# Shaping a minibinder against a Bacillota transcriptional regulator

The target is the C-terminal region of a transcriptional regulatory protein from Bacillota.

Target sequence: MKSNLGIKIDYDSHSVYIDGISIDLTPKEFELLYYFVENEGKILSREQILNRVWGYEYLGSPRTVDTHIYRLRIKLGNKADYINAVWGLGYKFEIKK

Starting minibinder: MSVYERAVKELRDLLKNNKLLSPKYREIINEAISLVKKRKLTVKLARALLDAAADEVEKAYEAGSSSVKEALDVRDEMMEILIKVVKHSQ

Here is the predicted structure of the unmutated complex.
Amino acid sequence: MKSNLGIKIDYDSHSVYIDGISIDLTPKEFELLYYFVENEGKILSREQILNRVWGYEYLGSPRTVDTHIYRLRIKLGNKADYINAVWGLGYKFEIKK
Amino acid sequence: MSVYERAVKELRDLLKNNKLLSPKYREIINEAISLVKKRKLTVKLARALLDAAADEVEKAYEAGSSSVKEALDVRDEMMEILIKVVKHSQ
């Protein structure tokens, strides 16, 4: 189980809790959040995210990363600002106090 | 029902069932319908339509619009529909 100040990820059950309250993530949203938490503080490019979460055979566009991050941020609620665009480079997950 | 006919029906259902989409978003879906009917949808064109839809999603998100969830869901559904058509036509 991994915990980052109000976000708690239980790998075995694929469960995510925001301030102790369970939220429902799709498999893609879970993988996306997990990848960000695993790489806290690191800038991840859209291509890195796309390849990690959707795979190298995905026929869509990198903009799919953007729309899924929007979806995830909505579900994260008051923790949405933990995931931020880094202009020209990608996205970064950072705990904000 | 052919892949093309099914895709057209599904795209039309998106327009019917999702009333909060912007006029531009509705134009994007109608263009997708036209290309599928003409059997002219390519990977490049599908990506362009999905990118244009992403722009409309971004506008809704940035505005804090009540339509943002609908816009997101429609793009995901449209992607699945268009990818099936493109894979069929390869």

Every structure here is computed, and every change in binding reflects a prediction of the variant's interface rather than a measurement.

## Helix 4 and target T64 and T67

Does M78L improve binding, or is it a liability? It improves predicted binding, and this variant becomes the parent, the design that subsequent steps build on. Neither methionine nor leucine at this position in binder helix 4 keeps steady contact with the target. Binder E58 gains a hydrogen bond to target Y70, so the effect may be indirect, but the contacts do not show how it arises.

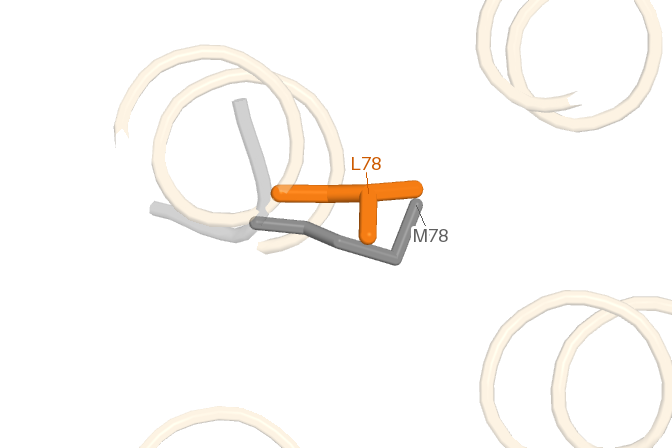
M78L, with the old side chain gray and the new one orange; target residues, blue in close-ups, are too distant to appear here. Dashes in these pictures mark polar contacts in a single prediction; the text goes by what most predictions agree on, which may be fewer bonds.

What do R75L and D76E together do to binding strength? Predicted strength falls sharply, and the parent stays. Binder R75 lies against target T64 and T67 and hydrogen-bonds to T64, while binder D76 forms a salt bridge with target R71. The variant has no reliable placement on the target. Leucine cannot supply that hydrogen bond and glutamate moves the charge outward, but their effects are not separated.

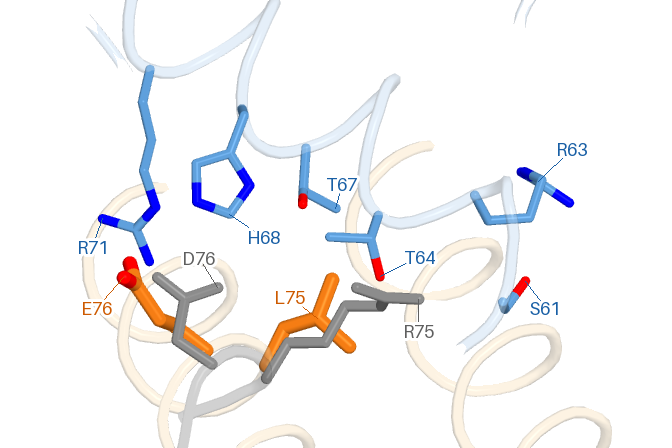
R75L and D76E with target T64, T67, H68 and R71.

Would you expect D73Q, R75S and I83E to push affinity up or down? Far down, the prediction says, and no convincing complex forms. On binder helix 4, glutamine removes a charge paired with target R71, serine has little reach toward target T64 and T67, and glutamate adds charge where isoleucine grazed target Y58 and G60. Any of these could contribute.

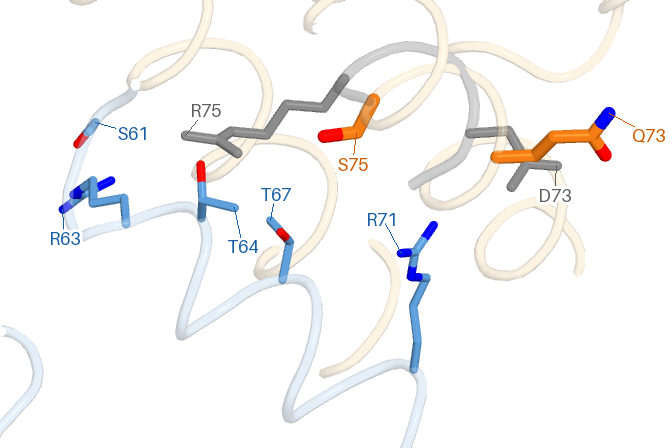
R75S and D73Q with target T64, T67 and R71.

Is the variant with A54V and R75M worth pursuing? No, it is predicted to bind worse. Valine on binder helix 3 keeps alanine's contact with target R63 and adds D66. Methionine still touches target T67 but gives up T64. Binder R47 and D51 also lose their hydrogen bonds to the target's L59–S61 loop, which suggests a shift in seating that new contacts, including a salt bridge from D51 to target R63, do not repay.

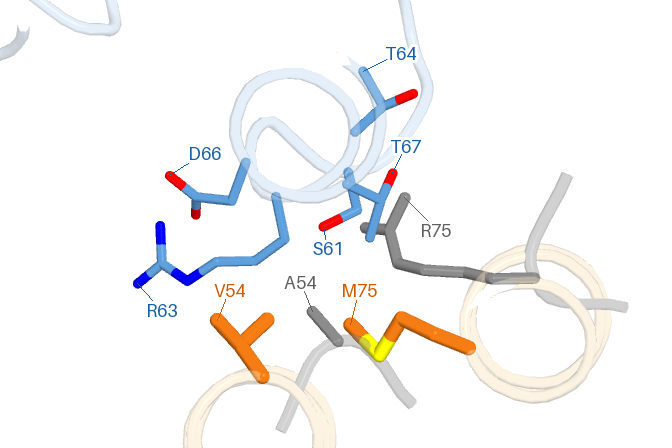
R75M and A54V with target R63, T64, D66 and T67.

How does K69L with R75Y look for binding? Promising: modelled binding improves, and both mutations join the parent. Binder K69 had no lasting contact, whereas leucine reaches the hydrophobic target I74. Tyrosine loses arginine's hydrogen bond yet still covers target T64 and T67, and binder I83 settles against target G60. That hydrogen bond therefore seems dispensable here, although neither mutation can claim the gain alone.

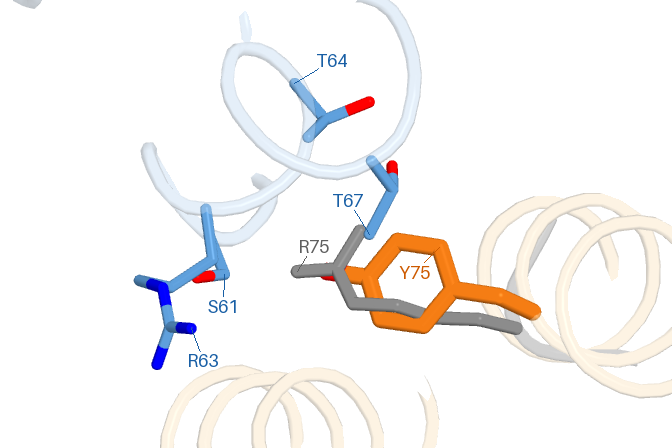
R75Y with target S61, R63, T64 and T67.

## The polar face of helix 3

Does combining R47G, D51T and D55S help binding, or hurt it? It hurts predicted binding badly, leaving no dependable bound arrangement. In the parent, binder R47 hydrogen-bonds to the backbone of target L59, binder D51 to target S61, and binder D55 pairs with target R63. The mutations strip the charges from this whole row, and glycine may also loosen the helix.

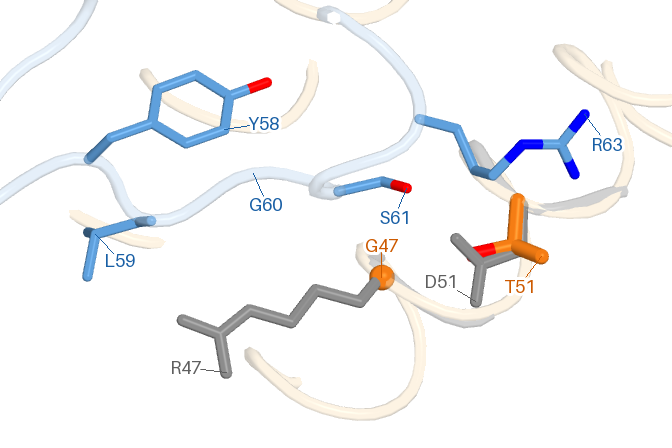
R47G and D51T, laid onto the parent's pose, with target L59, G60 and S61.

What is the impact of D51E, D55H and E58N on binding strength? Computed strength drops steeply, and the binder's position becomes uncertain. Binder D55 and E58 both form salt bridges with target R63, and E58 also hydrogen-bonds to target Y70. Asparagine and a mostly neutral histidine are plausibly poor partners for arginine, while the longer acid at binder position 51 may overshoot target S61.

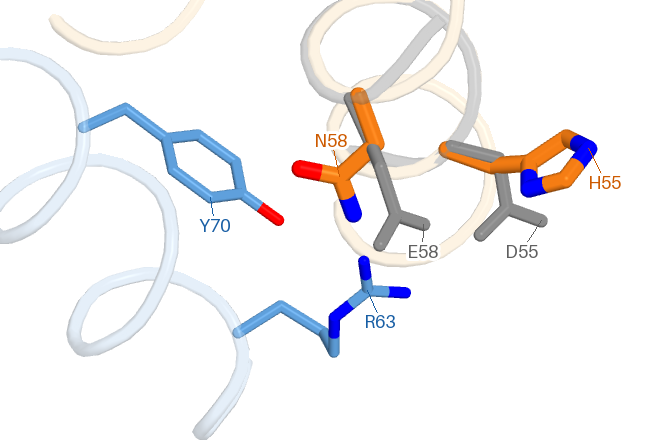
E58N and D55H, overlaid on the parent's pose, with target R63 and Y70.

## The hydrophobic centre and its flanks

Which way do V43L and L72Q move affinity? Down by a wide margin in the prediction, which finds no settled way to dock the variant. Binder V43, on helix 3, only brushes target L59. Binder L72, on helix 4, nestles against target T67 and R71, and its backbone hydrogen-bonds to R71. A polar amide in that packed spot is the likelier culprit, though this step does not isolate it.

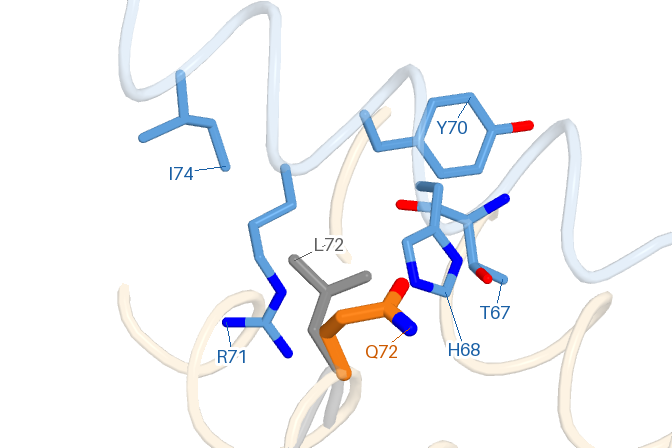
L72Q, placed on the parent's pose, with target T67, Y70, R71 and I74.

Is there a case for pursuing R47I with L72W? No, the variant is expected to bind far worse, and its docking is unresolved. Isoleucine cannot reproduce arginine's hydrogen bond to the backbone of target L59. Tryptophan keeps binder position 72 hydrophobic, but may be too bulky for the space leucine fills beside target T67 and R71.

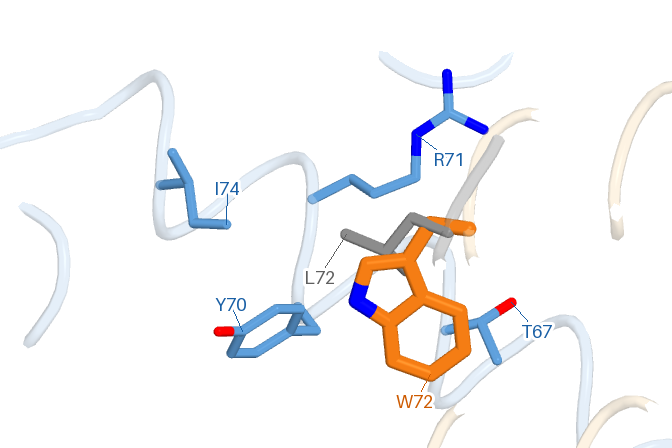
L72W with target T67, Y70, R71 and I74.

How do D51W and D76E look for binding? Poor: predicted binding deteriorates greatly, with no trustworthy complex to inspect. A large ring replaces the small binder acid that hydrogen-bonds to target S61, and the acid paired with target R71 grows longer. Tryptophan is the more drastic chemical change, but the blame cannot be divided from this step alone.

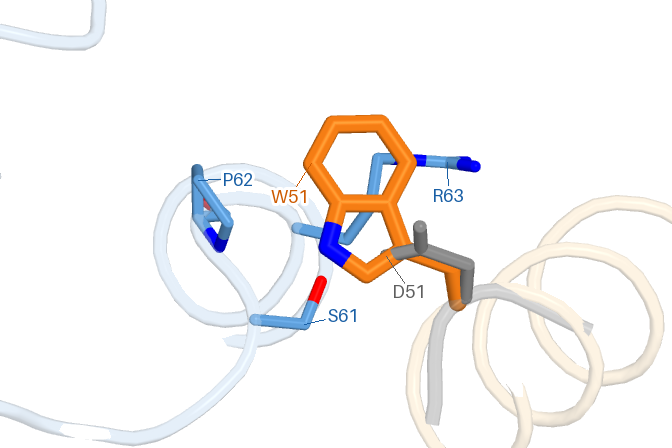
D51W, superimposed on the parent's pose, with target S61, P62 and R63.

Is V57L an asset for binding, or a liability? It is a large liability in the prediction. Valine on binder helix 3 touches both target T67 and Y70, whereas leucine retains only T67. Binder L72 picks up contact with target Y70, but binder E58 loses its hydrogen bond to that tyrosine and binder V68 leaves target I74. A single extra carbon appears enough to disturb a close fit.

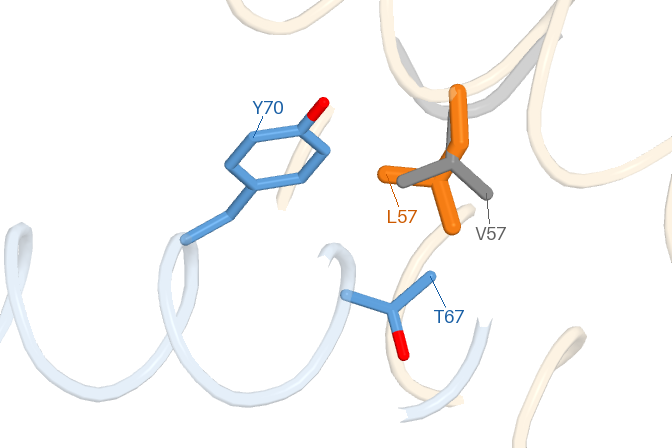
V57L with target T67 and Y70.

What happens to binding strength with Y61F? Modelled strength decreases sharply. Phenylalanine on binder helix 3 still rests against target Y70 and I74, but without the hydroxyl it loses tyrosine's hydrogen bond to target R73. Since this is the only mutation, the hydroxyl evidently matters in this parent, probably through that bond.

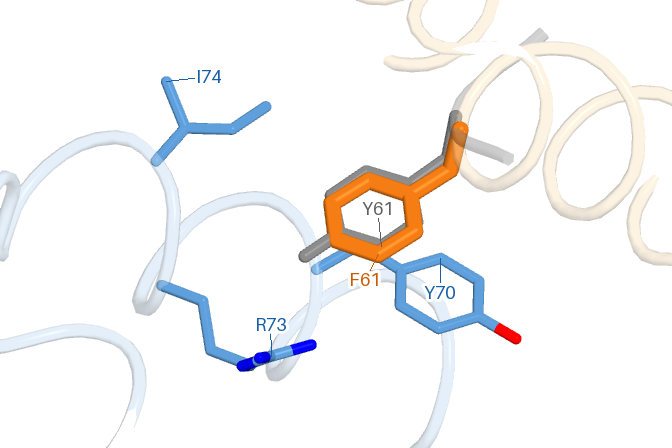
Y61F with target Y70, R73 and I74.

In your view, does L72I raise affinity or lower it? It lowers predicted affinity. Isoleucine stays against target R71 but trades T67 for Y70 and loses the backbone hydrogen bond to R71. Binder E58 also loses its hydrogen bond to target Y70. The two side chains are the same size, so the likely issue is shape: isoleucine branches closer to the backbone.

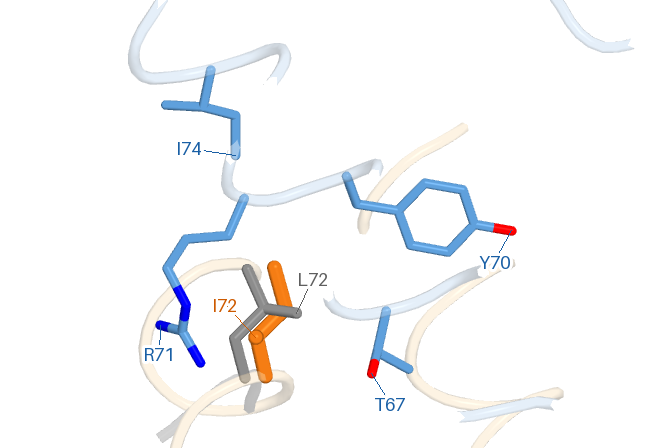
L72I with target T67, Y70, R71 and I74.

Is R47A combined with L72I worth taking further? No, it is computed to bind far worse than the parent. Isoleucine repeats its altered contacts, and alanine gives up arginine's hold on target L59 and G60. Binder D51 switches from target S61 to R63, and binder I83 leaves target G60. The loss exceeds that from L72I alone, suggesting that binder R47 helps secure this loop.

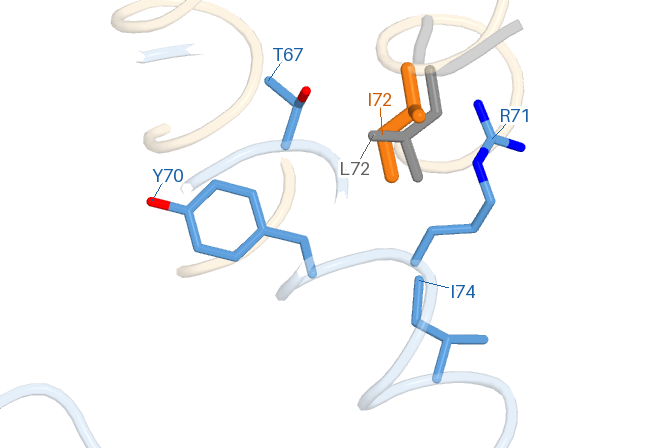
L72I in the double mutant, with target T67, Y70, R71 and I74.

## Helix 4, target H68 and the Y58–S61 loop

What is the outlook for binding with Y75R and D76W? Poor: predicted binding is much weaker, and no clear binding mode emerges. Arginine replaces the binder ring lying on target T64 and T67, and tryptophan removes a salt bridge to target R71. Earlier parents dock with arginine at position 75, so suspicion falls more on the bulky, uncharged tryptophan.

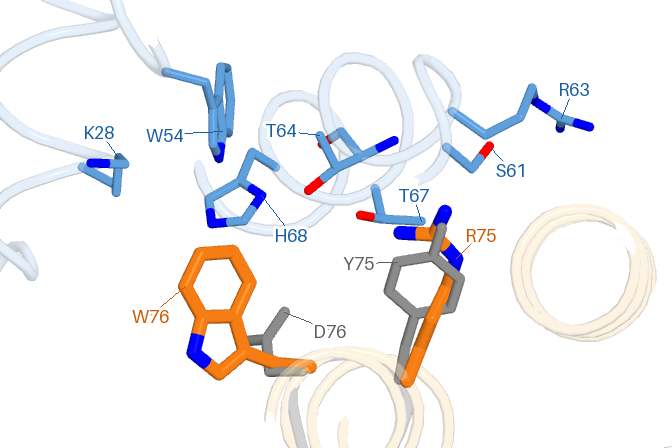
Y75R and D76W, laid onto the parent's pose, with target T64, T67 and H68.

Do D55E, D76E and M79D improve binding, or work against it? They improve predicted binding, and all three pass into the parent. Binder D79 keeps methionine's contact with target Y58 and adds a hydrogen bond, for which a carboxylate is a good acceptor. Binder E76 hydrogen-bonds to target H68 in place of the salt bridge to R71. These gains apparently outweigh the costs: binder E55 only skims target R63, and binder L72 loses its backbone hydrogen bond. D76E also appears in two rejected variants, so its value may depend on the accompanying mutations.

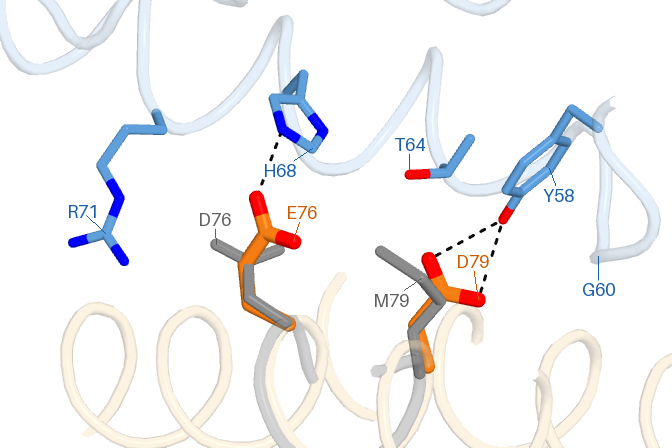
M79D and D76E with target Y58, H68 and R71.

How do D51Q, L69M and Y75L affect binding strength? Predicted strength falls a long way, and the binder cannot be placed with confidence. Glutamine changes the length and charge of the partner for target S61, methionine puts a more flexible chain by target I74, and leucine replaces the broad ring over target T64 and T67. Both variants with leucine at binder position 75 fare badly, but neither tests it alone.

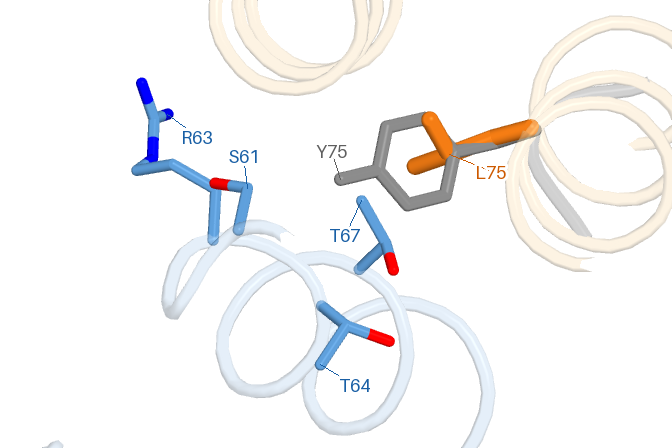
Y75L, overlaid on the parent's pose, with target T64 and T67.

Would you say R47L and V68W send affinity up or down? Steeply down in the prediction, with no credible bound structure, so the parent stands. Leucine cannot make the hydrogen bonds that binder R47 gives to the backbone of target L59 and G60. On binder helix 4, tryptophan may crowd the place where the compact V68 meets target I74.

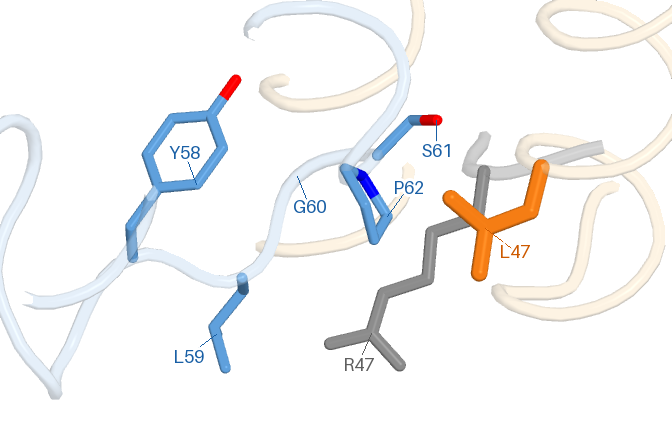
R47L with target Y58, L59, G60 and S61.

## The whole interface

The best design carries M78L, K69L, R75Y, D55E, D76E and M79D. It is predicted to bind far better than the starting minibinder, and its interface is modelled with confidence.

Final design: MSVYERAVKELRDLLKNNKLLSPKYREIINEAISLVKKRKLTVKLARALLDAAAEEVEKAYEAGSSSVLEALDVYEELDEILIKVVKHSQ

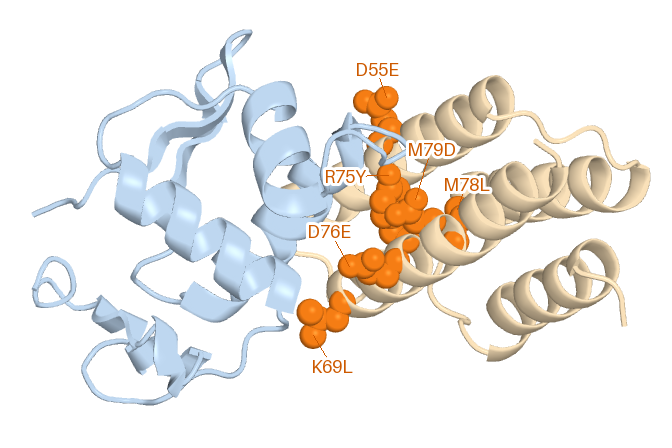
The final complex, with the target pale blue, the binder pale orange and side chains that differ from the start shown as orange spheres.

So what does this target want from a binder? At the centre, the predictions favor closely fitted hydrophobic side chains: binder V57, Y61, V68, L69 and L72 over target T67, Y70, R71 and I74. The single mutations give the firmest evidence, favoring valine over leucine at 57, tyrosine over phenylalanine at 61 and leucine over isoleucine at 72. The hydrogen bond from binder Y61 to target R73 is not seen in the final complex, so that explanation remains tentative. Away from direct contact, leucine is preferred to methionine at binder position 78.

Around the centre, the predictions favor polar partners of suitable reach. At the target's loop, binder R47 donates hydrogen bonds to the backbone of L59 and G60, while the short binder acids D51 and D79 meet target S61 and Y58. Along the target's helix, binder E58 pairs with target R63 and Y70, binder D73 with target R71, and binder E76 with target H68. Binder position 75 does best in designs where it spans both target T64 and T67, as tyrosine does. These preferences rest mostly on combined mutations and are less certain individually.

The predictions argue against removing arginine at binder position 47, neutralizing the acids facing target R63 and R71, or placing tryptophan at binder positions 51, 68, 72 or 76. They also discourage treating similar side chains as interchangeable in the centre, where a single carbon or hydroxyl can cost a great deal of predicted binding.